Fitting a minibinder to the edge of a bacterial acetyltransferase

The surface this minibinder covers lies mostly near the N-terminus of its target, a putative bacterial acetyltransferase. It consists of an exposed strand, with a patch rich in leucine, glycine and proline to one side and charged helix residues to the other.

Target sequence: MVIHIIKHAEGAPGLRLLGLGPGLLPSDGLKKLQNLFNRNAFWAKDRDLKSIRKMLANSSGVISIWKNKEIIGFGRVTTDCSYRAVIWDVIVEKQYQGSGIGKLVIAEILKMKKLRQICKIYVMTTNQKDFYLQMGFKLEENQYLMIKE

The 63-residue starting binder: NIKIIKIFFKKKLSEETAEDIAEKLEDTGEVDVDTIISPKRISLEIYPKKKNVVIILEFPKEN

Folding the sequences together gives this model.
């Protein structure tokens, strides 16, 4: 079985507008992505398809990993292309967790040319600290994360 | 009603070159480009912004 890495155009128009994965079959690509979120991402459950389209449209970079017409990995990044970037929603299908798919998503994001001049690339994680440390991220000790609700 | 045009090339393409081509195509302002990478092949899926056409350029992968 063969995996496909899709380095999407900005805003992921093929996936967002056409629901396409590799091989260009019309598919339920957004529904498949929604299901990946629902099964594997406690922070991303119950995102409706309209909101997922909007999320993709506003993402500067999107990586998806596919096997047998199913999405098994995903990650996105937002950036001003100059100073800062934030990685969001790194998700791997449960049966493929620990097999290097998450590492592949991060590696493909970090290789994006639009991120080469970025001073700092941020990620926030609840329970994957060691994974990101192994990928070369470090704990930020000089800034606070502030939220408004 | 989306027309798909697929062109197969014999010339091998590296991942870096595919990214450069995608960037140059996007720099025209007329298309969006997805790059699909598999063990043996690289495809550029080209979406013109104002037309219902997808153009696929498929290459053997250079390793």
């Amino acid at each position: 079985m063969v995996i496909h890495i899709i380095k999407h155009a900005e805003g992921a128009p093929g996936l967002r507008l056409l629901g396409l994965g590799p091989g260009l079959l019309p598919s339920d690509g957004l529904k498949k992505l929604q299901n990946l979120f629902n099964r594997n991402a406690f922070w991303a459950k119950d995102r409706d398809l309209k909101s997922i389209r909007k999320m993709l449209a506003n993402s500067s970079g999107v990586i998806s990993i596919w096997k047998n017409k199913e999405i098994i990995g995903f990650g996105r990044v937002t950036t001003d292309c100059s100073y800062r970037a934030v990685i969001w929603d790194v998700i791997v299908e449960k049966q493929y967790q620990g097999s290097g798919i998450g590492k592949l998503v991060i590696a493909e994001i970090l290789k994006m040319k639009k991120l080469r001049q970025i001073c700092k690339i941020y990620v926030m994680t609840t329970n994957q600290k060691d994974f990101y440390l192994q990928m070369g991220f470090k704990l930020e000790e000089n800034q606070y994360l502030m939220i408004k609700e | 009603n989306i027309k798909i045009i697929k062109i197969f090339f014999k010339k091998k393409l590296s991942e870096e070159t595919a990214e450069d081509i995608a960037e140059k195509l996007e720099d025209t302002g007329e298309v969006d480009v997805d790059t699909i990478i598999s063990p043996k092949r690289i495809s550029l899926e080209i979406y013109p912004k104002k037309k219902n056409v997808v153009i696929i350029l498929e290459f053997p992968k250079e390793n």

The binder's second strand pairs with the target's strand, making backbone hydrogen bonds to target I5, K7 and A9. Its sheet covers target L18, L20 and L24, while its helix forms salt bridges with target K7, K111 and K113.

All structures and binding effects here are computed, and only experiments could confirm them. Each step mutates the working design, the best binder so far. Residues belong to the binder unless marked as the target's.

What happens with E15F/S38L/E45Y?

Prediction: The effect is strongly negative. On the helix, F15 loses the salt bridge that E15 makes with target K111 and only grazes target E108. L38 still rests against target H4, and Y45, on the third strand, gains a hydrogen bond to the target G23 backbone and packing against target L24. The lost charge pair may outweigh those gains.

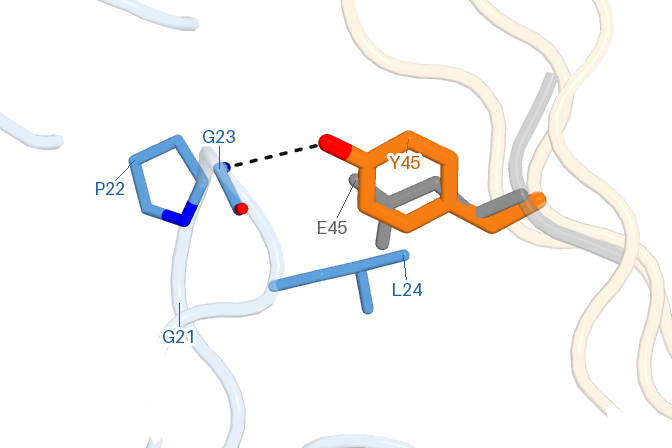
E45Y beside target G21, P22, G23 and L24, with the old side chain gray, the new one orange and target residues blue. The close-ups each come from a single predicted structure, whose polar contacts are dashed; only those that persist from model to model count as bonds in the text.

How does E19D/T35I fare?

Prediction: The effect is positive, and both mutations enter the working design. On the helix, the shorter D19 keeps the salt bridge to target K7. On the pairing strand, I35 retains its backbone bond to that lysine and now packs against it, while E15 gains a salt bridge to it. This plausibly suits lysine, which has a greasy stem and a charged tip.

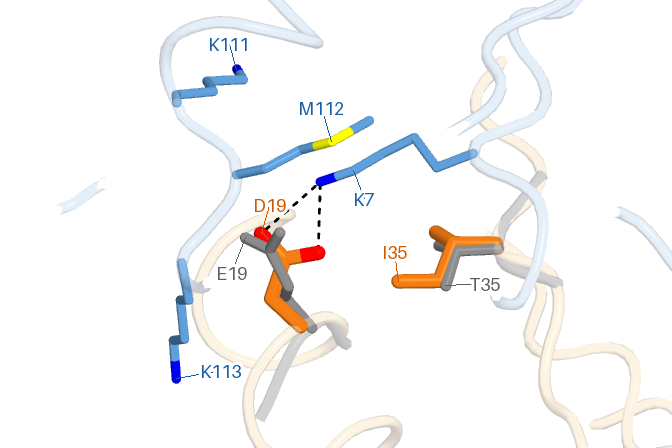
E19D/T35I with target K7, K111, M112 and K113.

What does I35Y/V54I do?

Prediction: This step has a negative effect. Y35 adds a hydrogen bond to target K7, but E15 and D19 lose their salt bridges to it, and D19 pairs with target K113 instead. On the fourth strand, I54 contacts target L24 as valine does. The bulky tyrosine may disturb the charge network around the lysine.

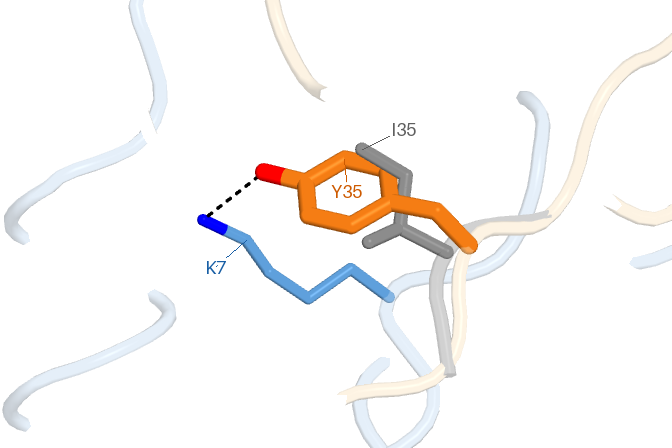
I35Y next to target K7.

And S38G/Y47F?

Prediction: The effect comes out positive, so both are carried forward. In the loop after the pairing strand, G38 gives up packing against target H4. On the third strand, F47 covers target G14, L18 and L20 as tyrosine does. The contacts offer no clear explanation, though a ring without a hydroxyl may suit this nonpolar patch, and glycine may ease the turn.

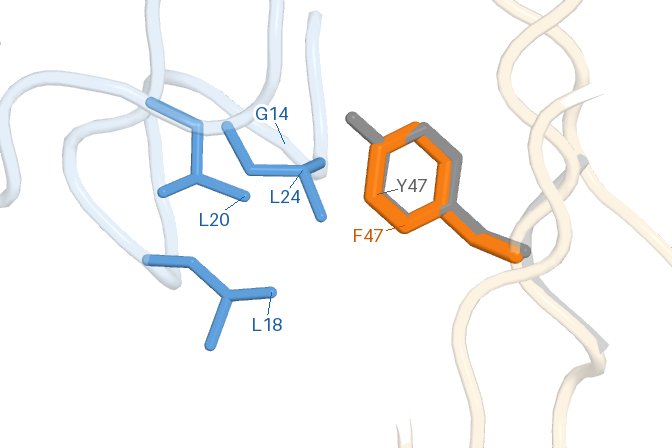
Y47F among target G14, L18, L20 and L24.

Where does I2V/D19Y/D34Q lead?

Prediction: To a large negative effect. The shorter V2 hardly reaches target L18. Y19 trades the salt bridge with target K7 for packing there and a hydrogen bond to target E108. On the pairing strand, Q34 bonds to target H8 in place of the target A9 backbone. Any of these losses could contribute.

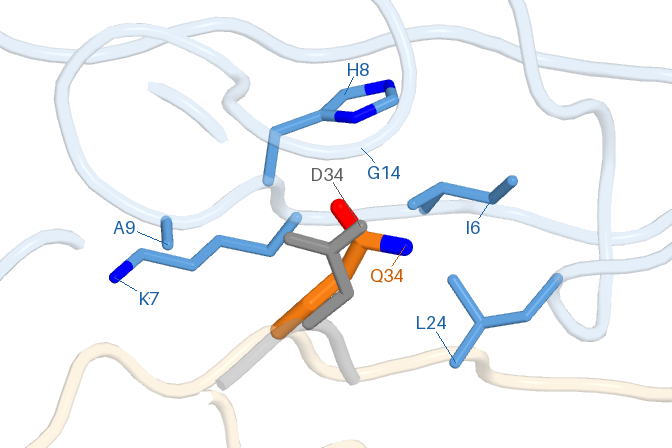
D34Q with target I6, K7, H8 and A9.

What comes of K24R/F59H?

Prediction: The effect is sharply negative. Neither helix position 24 nor position 59 on the fourth strand touches the target consistently, before or after, so direct contacts do not explain it. One possibility is that the more polar histidine supports the binder's own fold less well than phenylalanine.

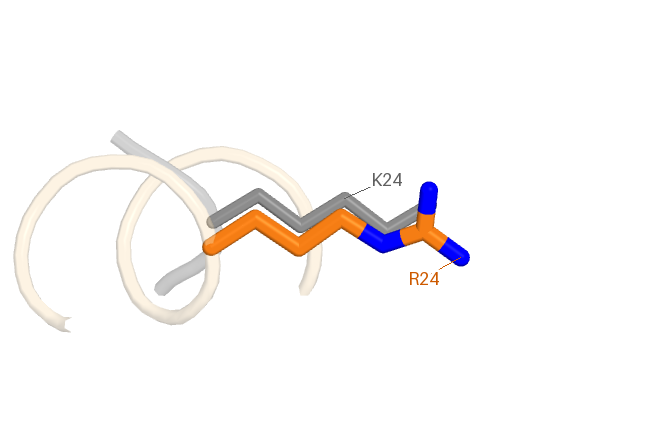
K24R, with no target residue near enough to draw.

How about I4Y/F47Y/I56P?

Prediction: Together they have a strongly negative effect. On the first strand, Y4 adds a hydrogen bond to the target L24 backbone, but V54 and P56 no longer pack against that leucine, and Y47 loses target L18 and L20. Tyrosine at 47 reaches both in the starting binder, which suggests a wider disturbance, perhaps proline distorting the fourth strand.

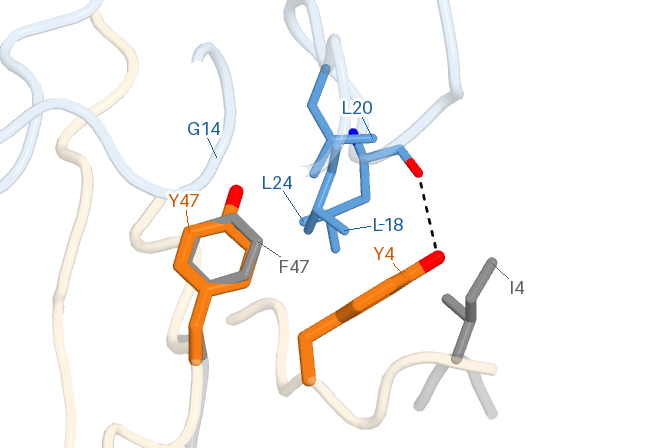
F47Y and I4Y with target G14, L18, L20 and L24.

What follows from E15D/I35G?

Prediction: The effect is heavily negative, and the binder can no longer be placed reliably on the target. In the working design, E15 bridges to target K7 and K111, and I35 lies against target K7. Aspartate shortens the reach, while glycine removes the packing side chain and may loosen the pairing strand.

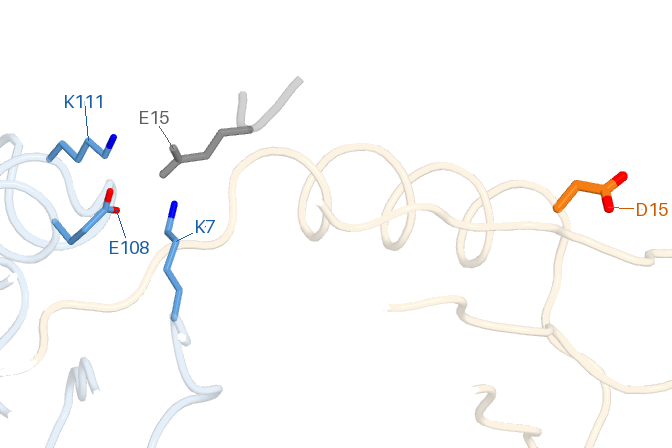
E15D laid onto the earlier design's pose, near target K7, E108 and K111.

Does E15K/E26Y change the picture?

Prediction: Its effect is negative. Reversing the charge at 15 removes the salt bridges to target K7 and K111, leaving K15 without a lasting partner. Farther along the helix, Y26 gains a hydrogen bond to target E10, apparently too little to compensate.

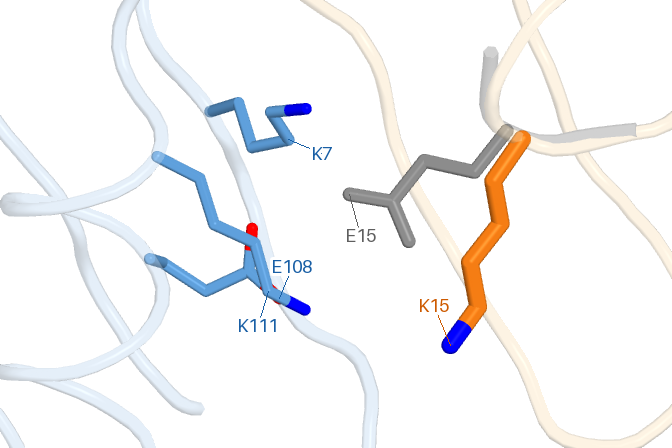
E15K with target K7, E108 and K111.

What about V33P/I36V/V54I?

Prediction: A positive effect brings all three into the working design. P33 keeps the backbone bond to target A9, presumably through its carbonyl, since proline has no amide hydrogen. V36 holds target I6 and P22 but releases target H4, and I54 stays against target L24. Elsewhere, E26 gains a hydrogen bond to the target E10 backbone, despite their like charges. A subtly better fit is plausible, but no single mutation can take the credit.

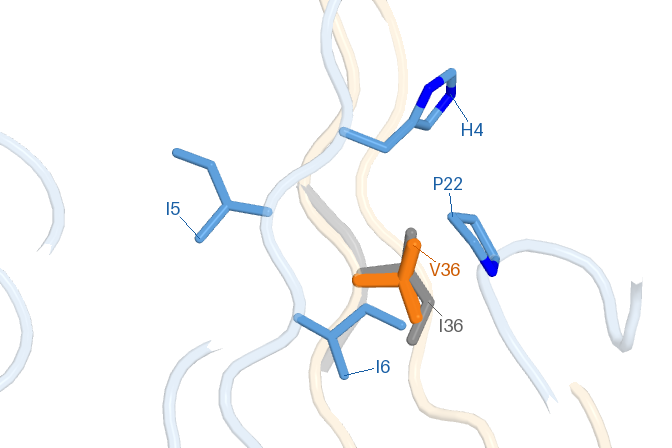
I36V beside target H4, I5, I6 and P22.

How does D32E/I35G turn out?

Prediction: The effect is strongly negative, with no dependable bound arrangement. Beforehand, D32 rests against target P13 and I35 against target K7. Both steps containing I35G end this way, which casts suspicion on glycine in the pairing strand, although neither tests it alone.

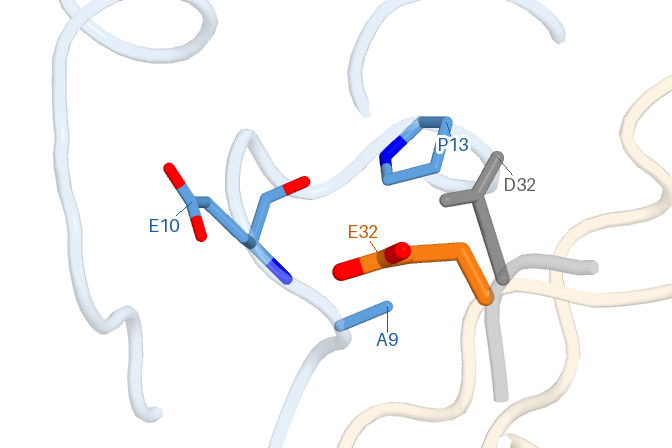
D32E laid onto the earlier design's pose, near target A9, E10 and P13.

What is the effect of D32S/D34L/F47T?

Prediction: It is large and negative. S32 only brushes target P13. L34 still packs against target I6 and H8, but its side chain cannot hydrogen-bond to the target A9 backbone. T47 loses the ring's contacts with target G14, L18 and L20, probably because threonine is too small to span them.

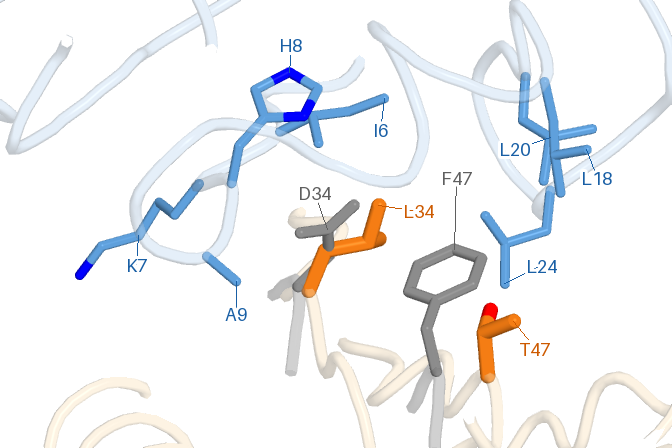
D34L and F47T with target I6, H8, A9, L18 and L20.

And E45I/K61R?

Prediction: Here the effect is negative. I45 gives up glutamate's hydrogen bond to the target G23 backbone for a glancing contact with target L24. Position 61, in the binder's tail, has no regular target contact as either residue, so the lost bond is the more visible explanation.

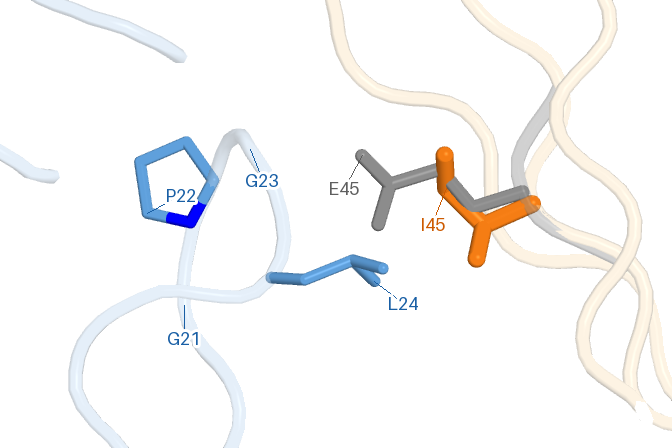
E45I beside target G21, P22, G23 and L24.

What does E26Y/I54V bring?

Prediction: A markedly negative effect. Y26 packs against target E10 and hydrogen-bonds to it, replacing E26's bond to its backbone, and V54 still meets target L24. However, P33 loses its backbone bond to target A9. The added ring or the smaller valine may shift this end of the strand pairing.

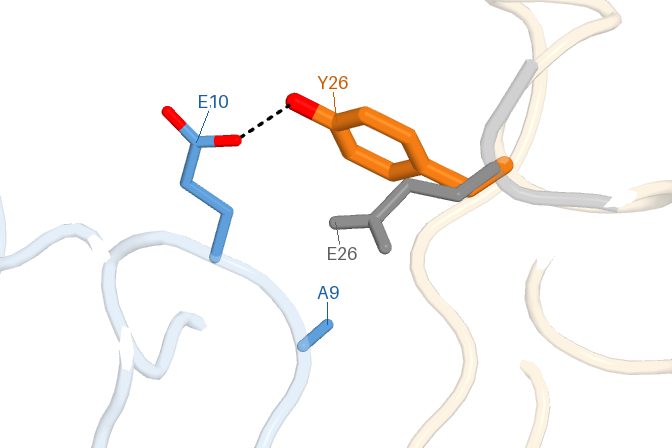
E26Y next to target A9 and E10.

How does the binder respond to E15S/F47I?

Prediction: The effect is strongly negative. S15 cannot form the salt bridges to target K7 and K111, and I47 leaves target G14, L18 and L20 for target L24. I4 loses that leucine, and P33 loses its bond to target A9, so the disruption appears to spread across the interface.

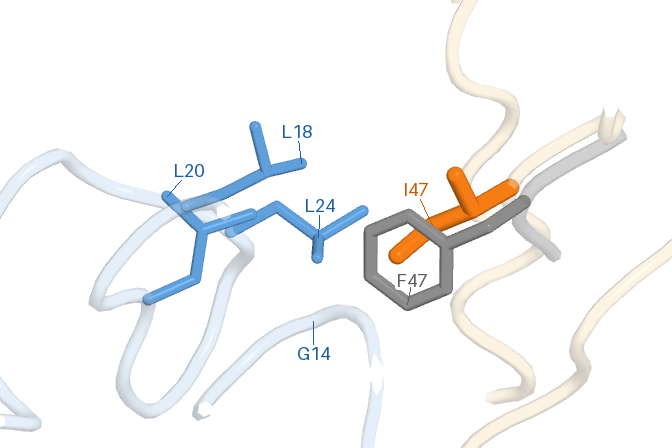
F47I among target G14, L18, L20 and L24.

What happens with E23M/D34N/P39I?

Prediction: The step has a large negative effect and yields no trustworthy placement. In the working design, E23 pairs with target K113, D34 bonds to the target A9 backbone, and loop residue P39 leans on target V2. Removing two acids may weaken the predicted attraction to the target's lysines, but the cause is unresolved.

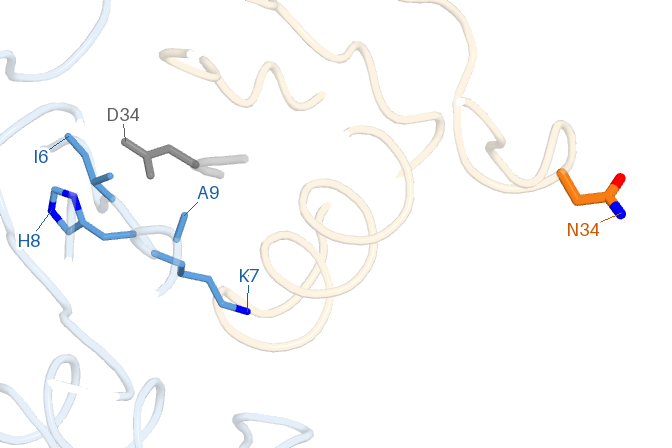
D34N laid onto the earlier design's pose, near target I6, K7, H8 and A9.

Where does E15P/E23R take the design?

Prediction: The effect is sharply negative. P15 loses the salt bridges to target K7 and K111, and R23 puts a positive charge beside target K113, where glutamate offers an opposite one. Lost attraction and added repulsion are the likely reasons.

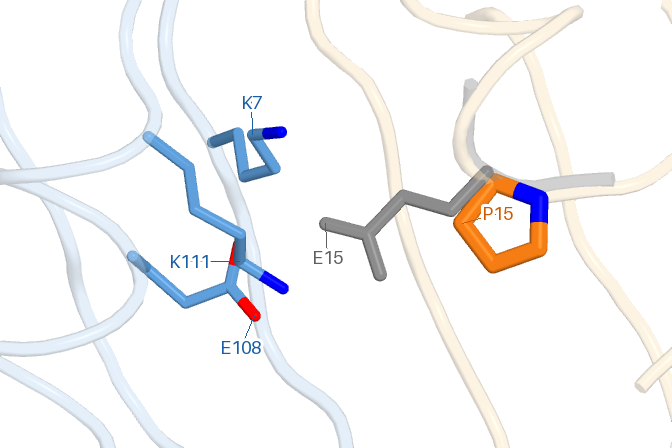
E15P with target K7, E108 and K111.

The best design overall carries E19D/V33P/T35I/I36V/S38G/Y47F/V54I. Relative to the start, the predicted effect is strongly positive, and the interface is modelled with confidence.

Its sequence: NIKIIKIFFKKKLSEETADDIAEKLEDTGEVDPDIVIGPKRISLEIFPKKKNVIIILEFPKEN

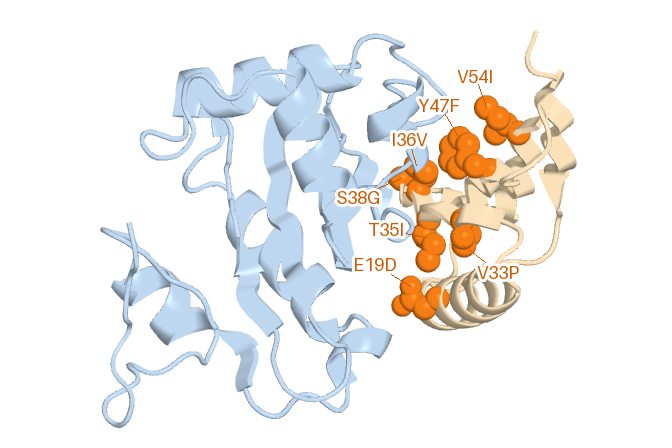
The whole final complex, with the target pale blue, the binder pale orange and side chains that differ from the start as orange spheres.

Against this target, the predictions favor an intact pairing strand, with positions 33, 35 and 37 bonded to the backbone of target A9, K7 and I5. They favor isoleucine at 35 to lie along target K7, and aspartate at 34 to reach the target A9 backbone. Proline fits at 33, valine at 36 and glycine in the loop at 38.

On the helix, they favor acids at 15, 19, 20 and 23, facing target K7, K111 and K113. On the sheet, they favor phenylalanine at 47 over target G14, L18 and L20, with aliphatic side chains at 4, 54 and 56 around target L24. E26 and E45 add hydrogen bonds to the backbone of the target's loops.

Because the mutations come in groups, the warnings are inferences. The predictions argue against glycine or tyrosine at 35, proline at 56, a small side chain at 47, and neutral or positive replacements for the helix acids. They also suggest care with K24 and F59, since residues outside the interface can still matter.